Nanobody mutations against a Chloroflexota carrier domain

The target was a carrier domain-containing protein from Chloroflexota.

Target sequence: MDRTKELTNFVESELAKGRKSNIKPDDDLLSEGIIDSLGILQLVSFIEEKFNIQVDDEDVVLENFQSIASLNNFLSAK

Starting nanobody, numbered sequentially along its chain: QVQLVESGGALVQPGGSLRLSCAASGFTGFILEARWYRQAPGKEREWVAGMDLIRGTTSYEDSVKGRFTISRDDARNTVYLQMNSLKPEDTAVYYCNVRILREYWGQGTQVTVSS

Folding the sequences together gives this model.
Amino acid sequence: MDRTKELTNFVESELAKGRKSNIKPDDDLLSEGIIDSLGILQLVSFIEEKFNIQVDDEDVVLENFQSIASLNNFLSAK
Amino acid sequence: QVQLVESGGALVQPGGSLRLSCAASGFTGFILEARWYRQAPGKEREWVAGMDLIRGTTSYEDSVKGRFTISRDDARNTVYLQMNSLKPEDTAVYYCNVRILREYWGQGTQVTVSS
Repeated sequence: MDRTKELTNFVESELAKGRKSNIKPDDDLLSEGIIDSLGILQLVSFIEEKFNIQVDDEDVVLENFQSIASLNNFLSAK
Repeated sequence: QVQLVESGGALVQPGGSLRLSCAASGFTGFILEARWYRQAPGKEREWVAGMDLIRGTTSYEDSVKGRFTISRDDARNTVYLQMNSLKPEDTAVYYCNVRILREYWGQGTQVTVSS
């Protein structure tokens, strides 16, 4: 299941809040400062509520949260 | 097994300095926030300092601002609290707290400021 559009919309509207638009799937969300620690917590809450997928502490790694594409791949494997 | 180990607590004279360390091990996710709390005898545990480990921003309780500095060493997976100009009122057990999605606590390290 491809969740790229929904993830992108959430990050742009709720986390970046106008500071960044047109986020590409491979954009680095962490090093570019698009999301911070609160943003990751809010993103996890969105994922669990919207997609009914549980995210655990061990899932909070660079490989999963670095980009929309990485996150979509992680969720698809769930 | 996830562990947080605080160290560096000691008996020091007023005006002295101490550096507390909080070494994290066994974590498979990356830590989002690190914080220091303290608890004096007969009082509730209170927040002292915090750091957003994604952005590196820091915050401090008013009574320690300008005297205490929270910092990190990512290579060692360790968080520090540098405490300068220590006062008897700073006497407490100091606890490290870190958060991924859940919060984790250390066992505490005793700081005593007395002449």

All structures and binding effects are model predictions, and experiments might show otherwise.

1. The first candidate changed the binder's L to F at position 101, in CDR3, and was predicted to perform far worse than the starting design. L101 had nestled against target V44, V55, D56, D57 and V60, with a backbone hydrogen bond to D57. The variant could not be placed reliably, so the rigid ring may have suited this largely nonpolar site poorly.

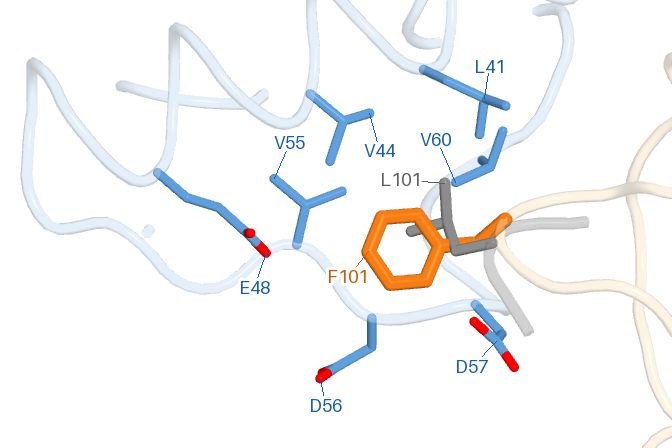
L to F at position 101 near target V44, V55, D57 and V60, with the old side chain gray, the new one orange and target residues blue. Dashes in these pictures mark polar contacts in a single prediction; the text follows the consensus of the predictions, so the two can differ.

2. With D to E at position 52 and L to Y at position 101, the binder's modelled hold was far weaker. In CDR2, D52 had hydrogen-bonded to target S37, including its backbone, despite the like charge of target D36 nearby. No dependable complex emerged, and the effects of the longer acid and the aromatic ring could not be separated.

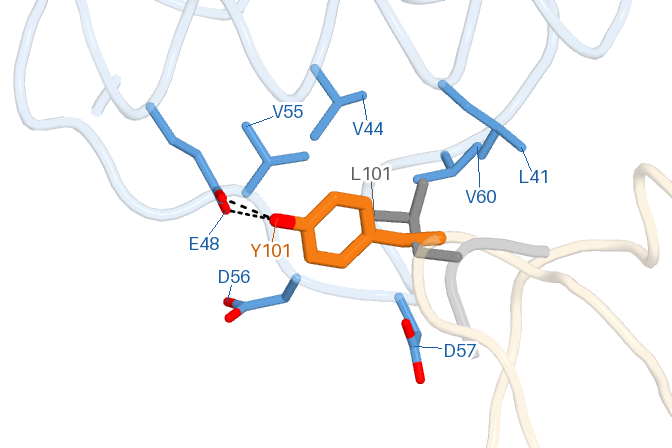
L to Y at position 101 among target L41, V44, E48, D57 and V60.

3. With R to K at position 99 and L to T at position 101, the target was predicted to be engaged far less well. K99 still lay against target L41. T101 hydrogen-bonded to target D57 but lost all of leucine's packing. That lost nonpolar surface was the likelier cause, although neither mutation was tested alone.

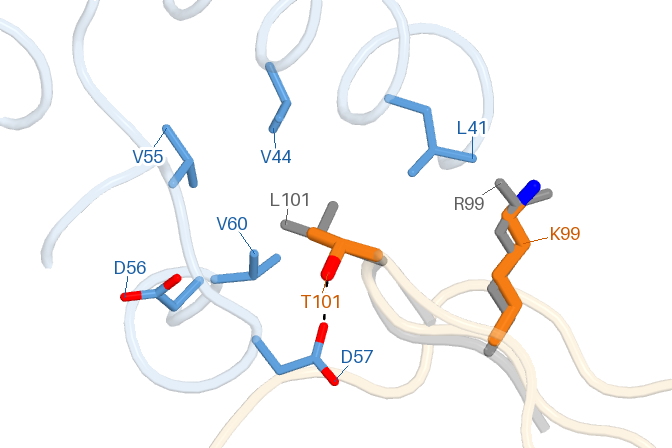
L to T at position 101 and R to K at position 99, with target L41, V44, D57 and V60.

4. The computed effect of I to S at position 54, in CDR2, was strongly unfavorable. I54 had rested on target D36, S37 and I40, whereas serine reached only S37, forming hydrogen bonds there. Binder D52 also lost its bond to the S37 backbone. New polar contacts apparently could not replace the cover that isoleucine provided.

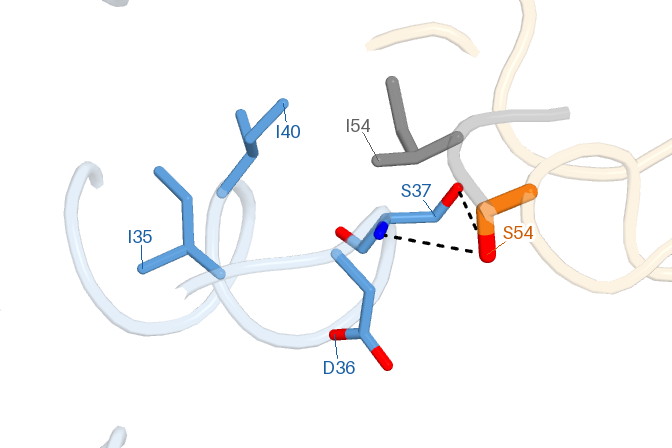
I to S at position 54 beside target D36, S37 and I40.

5. Changing I to K at position 54 and R to Y at position 99 greatly weakened predicted binding. The original residues had touched target I40 and L41 respectively, but the variant had no trustworthy pose. Lysine's charge may have been unwelcome beside I40, though the tyrosine could equally have been responsible.

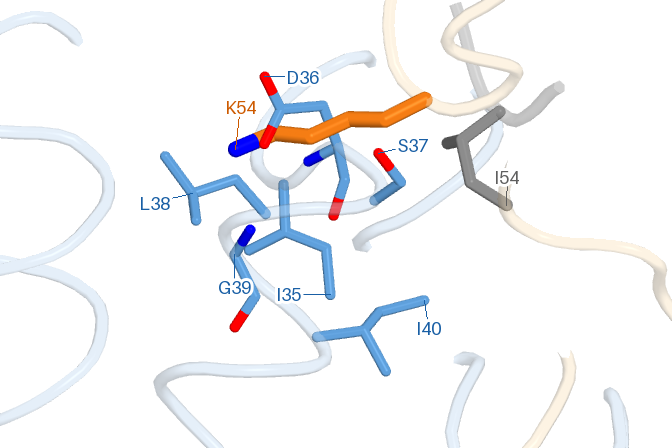
I to K at position 54, superimposed on the earlier design's pose, near target D36, S37 and I40.

6. For modelled binding, I to F at position 54 was detrimental. The ring touched the same target residues, D36, S37 and I40, and binder R55 gained a salt bridge to D36. However, binder D52 again lost its bond to the S37 backbone, suggesting that isoleucine's shape mattered as well as its nonpolar character.

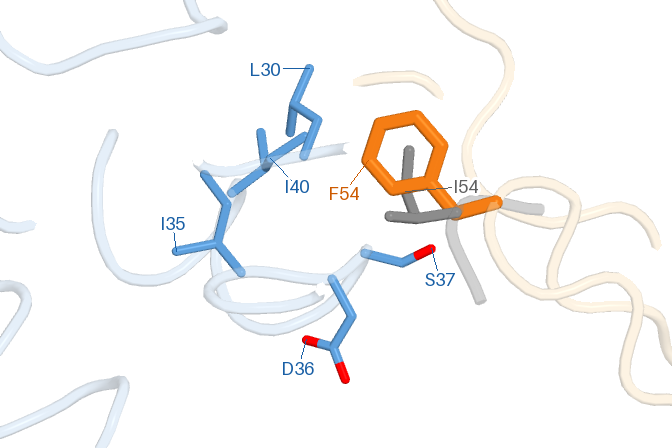
I to F at position 54 with target L30, D36, S37 and I40.

7. A candidate with R to S at both positions 55 and 102 was predicted to outperform the starting design. R55 had leaned on target D36, which serine only grazed. In CDR3, S102 kept the backbone bond to target D57 and replaced arginine's packing with another hydrogen bond. Binder L32 gained a backbone bond to target S37, while binder Y104 stopped packing against D57. A short hydroxyl side chain may have suited D57 better than a long, flexible cation, but credit belonged to the pair. Both mutations were carried forward.

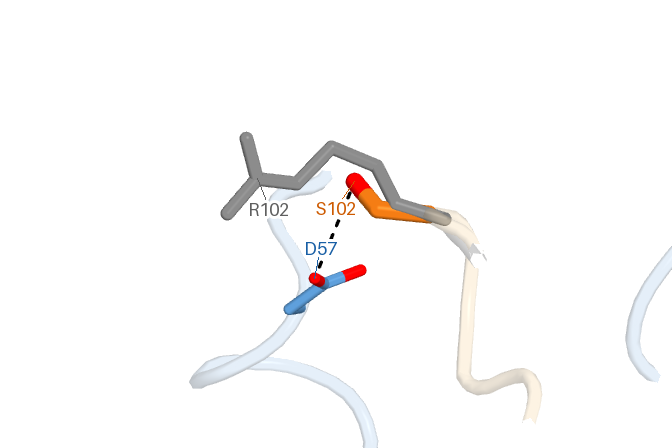
R to S at position 102 beside target D57.

8. After I to V at position 100, the binder's predicted hold was about the same as that of the best design so far. Valine preserved the contacts with target D57 and V60, and binder T28 gained one with target E58. Isoleucine's extra carbon seemed to add little, but the mutation was not kept.

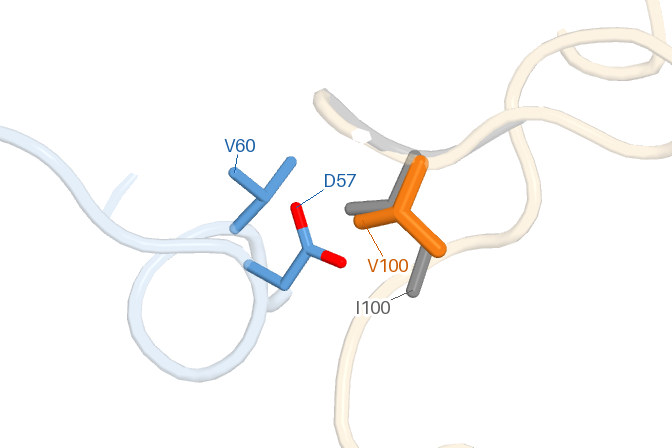
I to V at position 100 against target D57 and V60.

9. With F to Y at position 30 and L to P at position 101, modelled engagement was far poorer. In CDR1, Y30 kept its backbone bond to target V60 but lost packing against target L30 and V60. P101 touched target L41, D57 and V60, yet lost V44, V55 and D56. Its backbone bond to D57 also vanished, as expected for a residue lacking an amide hydrogen. Either mutation could have contributed.

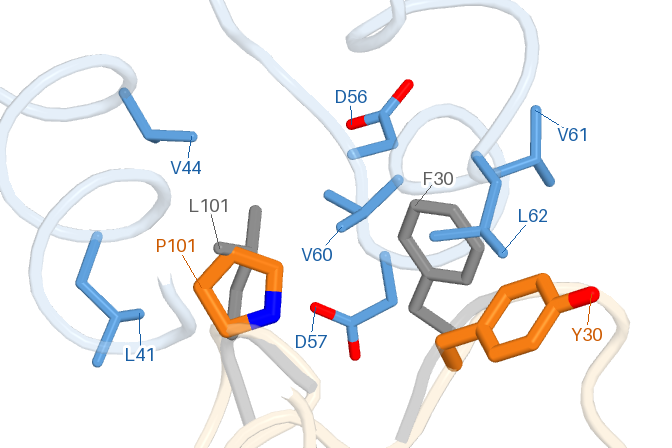
L to P at position 101 and F to Y at position 30, with target L41, V44, D57, V60, V61 and L62.

10. F to M at position 30 had a favorable computed effect on binding. Like phenylalanine, methionine lay against target L30, V60, V61 and L62 and kept the backbone-to-backbone bond with V60. The unchanged contacts did not explain the gain, though a flexible chain may have fitted this nonpolar patch more comfortably. M30 was carried forward.

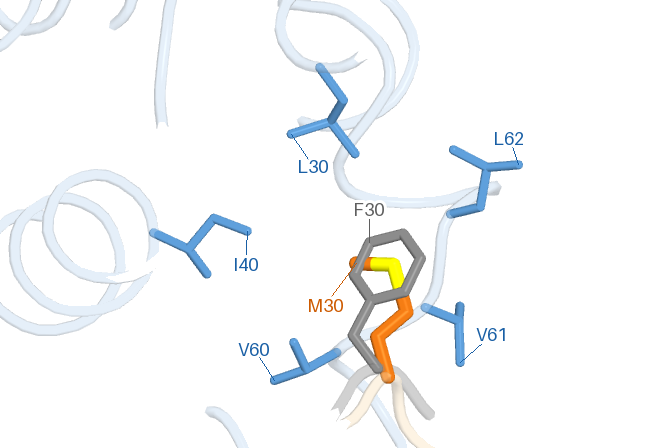
F to M at position 30 among target L30, V60, V61 and L62.

11. Changing D to I at position 52 and S to T at position 102 sharply weakened predicted binding. T102 preserved the hydrogen bonds to target D57, but I52 scarcely reached target S37 and could not reproduce aspartate's bonds. Binder M30, L32 and I54 also lost contacts. Losing the S37 bonds probably outweighed any relief from repulsion by target D36, although neither mutation was isolated.

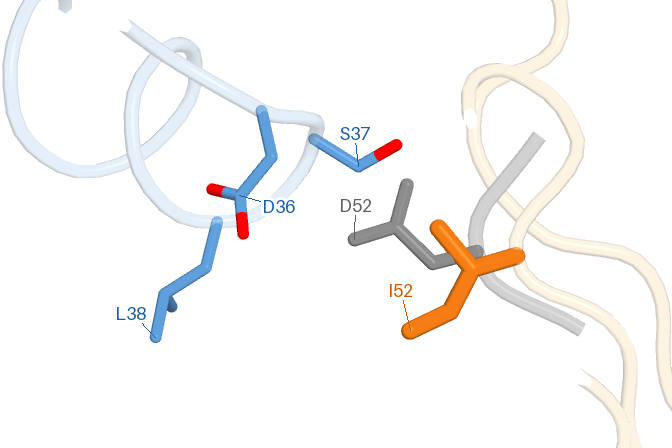
D to I at position 52 near target D36, S37 and L38.

12. Tried again, now alongside M30, I to V at position 100 was neutral for predicted binding. Valine once more covered target D57 and V60, consistent with either branched side chain sufficing. The best design so far retained isoleucine.

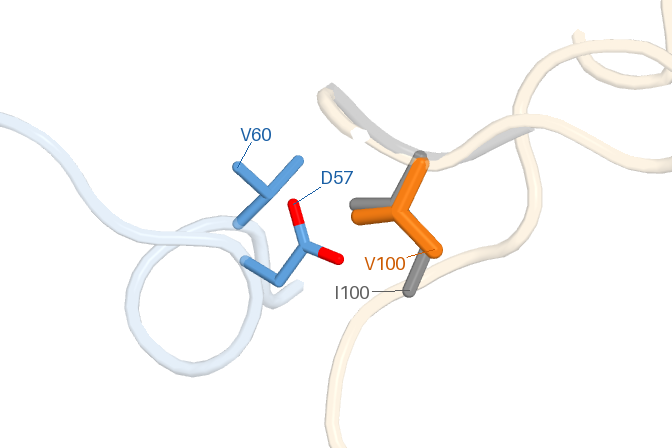
I to V at position 100 next to target D57 and V60.

13. The candidate with only L to Y at position 101 was predicted to perform far worse than the best design so far. Tyrosine kept the backbone bond to target D57, touched target L41 and hydrogen-bonded to target E48. It lost target V55 and D56, however, while binder M30 lost target L30 and binder I100 lost target V60. The larger ring appeared to reach new partners at the expense of the surrounding fit.

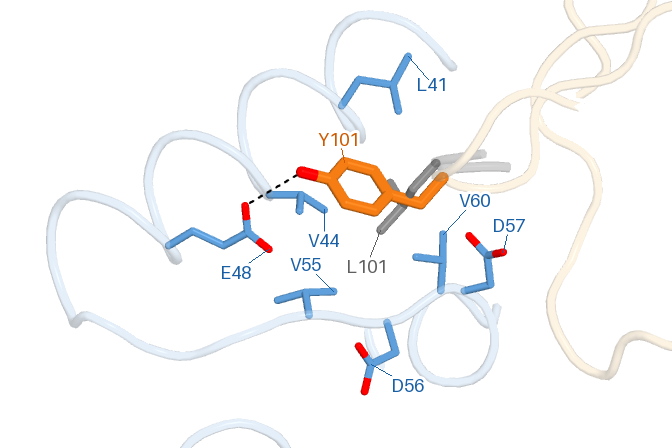
L to Y at position 101 with target L41, V44, E48, V55 and D57.

14. With G to A at position 29 and L to N at position 32, both in CDR1, the binder's modelled hold was stronger. A29, like glycine, only brushed the target. N32 gave up leucine's contacts with target I40, L41 and V60 and settled against S37. Meanwhile, binder I54 reached target L30, R99 bonded to the target's S37 backbone, and Y104 regained packing on target D57. The pair may have helped the neighboring loops seat better, though their separate contributions were unknown. Both were carried forward.

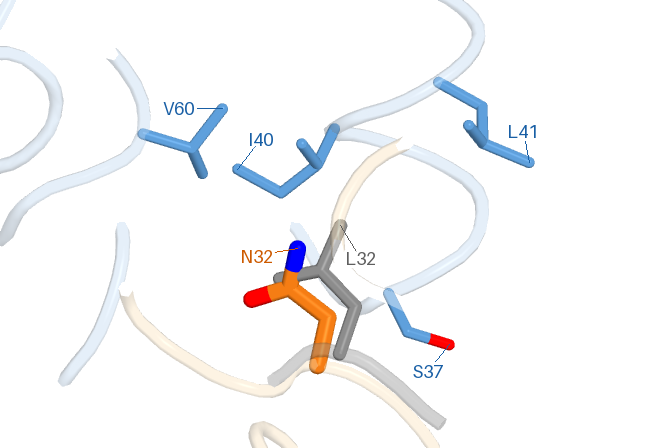
L to N at position 32 near target S37, I40, L41 and V60.

15. With L to D at position 101, the target was expected to be engaged far less well. No reliable pose was found. Aspartate would have put a negative charge beside target D56 and D57 while removing nonpolar cover from V44, V55 and V60, a plausible double penalty.

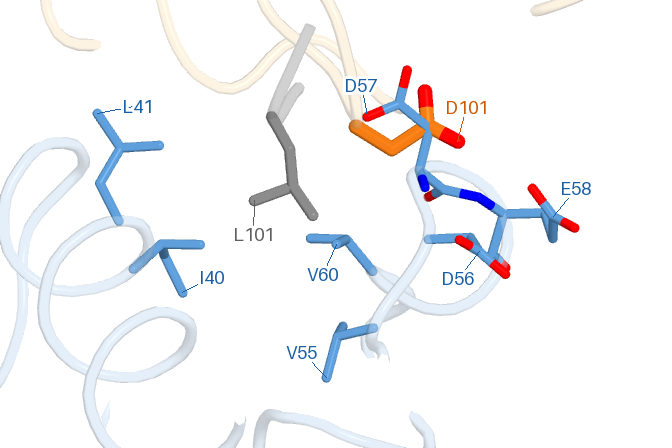
L to D at position 101, overlaid on the earlier design's pose, near target V55, D56, D57 and V60.

16. The computed effect of S to I at position 55 together with Y to L at position 104 was strongly unfavorable. S55 had only skimmed target D36, whereas Y104 had both packed against and hydrogen-bonded to target D57. Leucine could not supply that hydroxyl, but without a credible pose the cause remained uncertain.

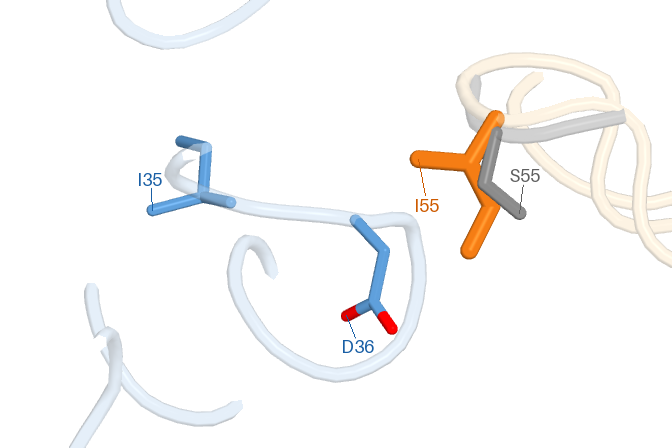
S to I at position 55, placed on the earlier design's pose, beside target I35 and D36.

The best design overall was candidate 14, carrying A29, M30, N32, S55 and S102. It was predicted to bind far better than the starting nanobody, with a confidently modelled interface.

Final sequence: QVQLVESGGALVQPGGSLRLSCAASGFTAMINEARWYRQAPGKEREWVAGMDLISGTTSYEDSVKGRFTISRDDARNTVYLQMNSLKPEDTAVYYCNVRILSEYWGQGTQVTVSS

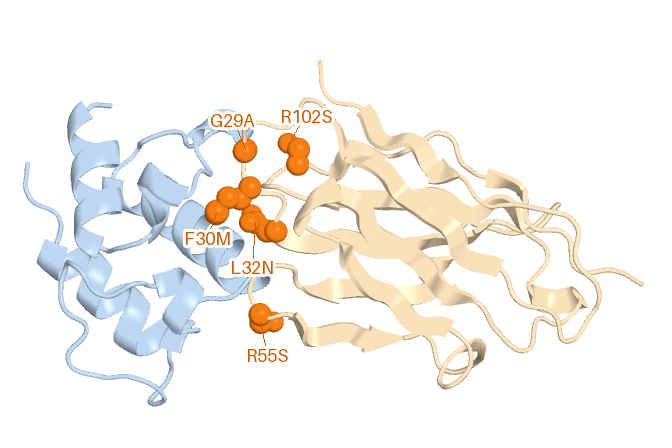
The final complex, with the target pale blue, the binder pale orange and side chains that differ from the start as orange spheres.

Against this target, the predictions favored well-fitted aliphatic side chains on the nonpolar patches: binder L101 against target V44, V55 and V60, binder M30 against target L30, V60, V61 and L62, and binder I54 over target I40. Position 100 accepted isoleucine or valine. Around these, they favored polar partners, with binder D52 and R99 bonding to target S37, N32 beside it, and binder S102 and Y104 bonding to target D57. Backbone bonds from binder positions 30, 101 and 102 completed the interface. The predictions argued against aromatic or small polar replacements at position 54, against every substitute tried for L101, and against trading an established fit for an extra hydrogen bond or salt bridge.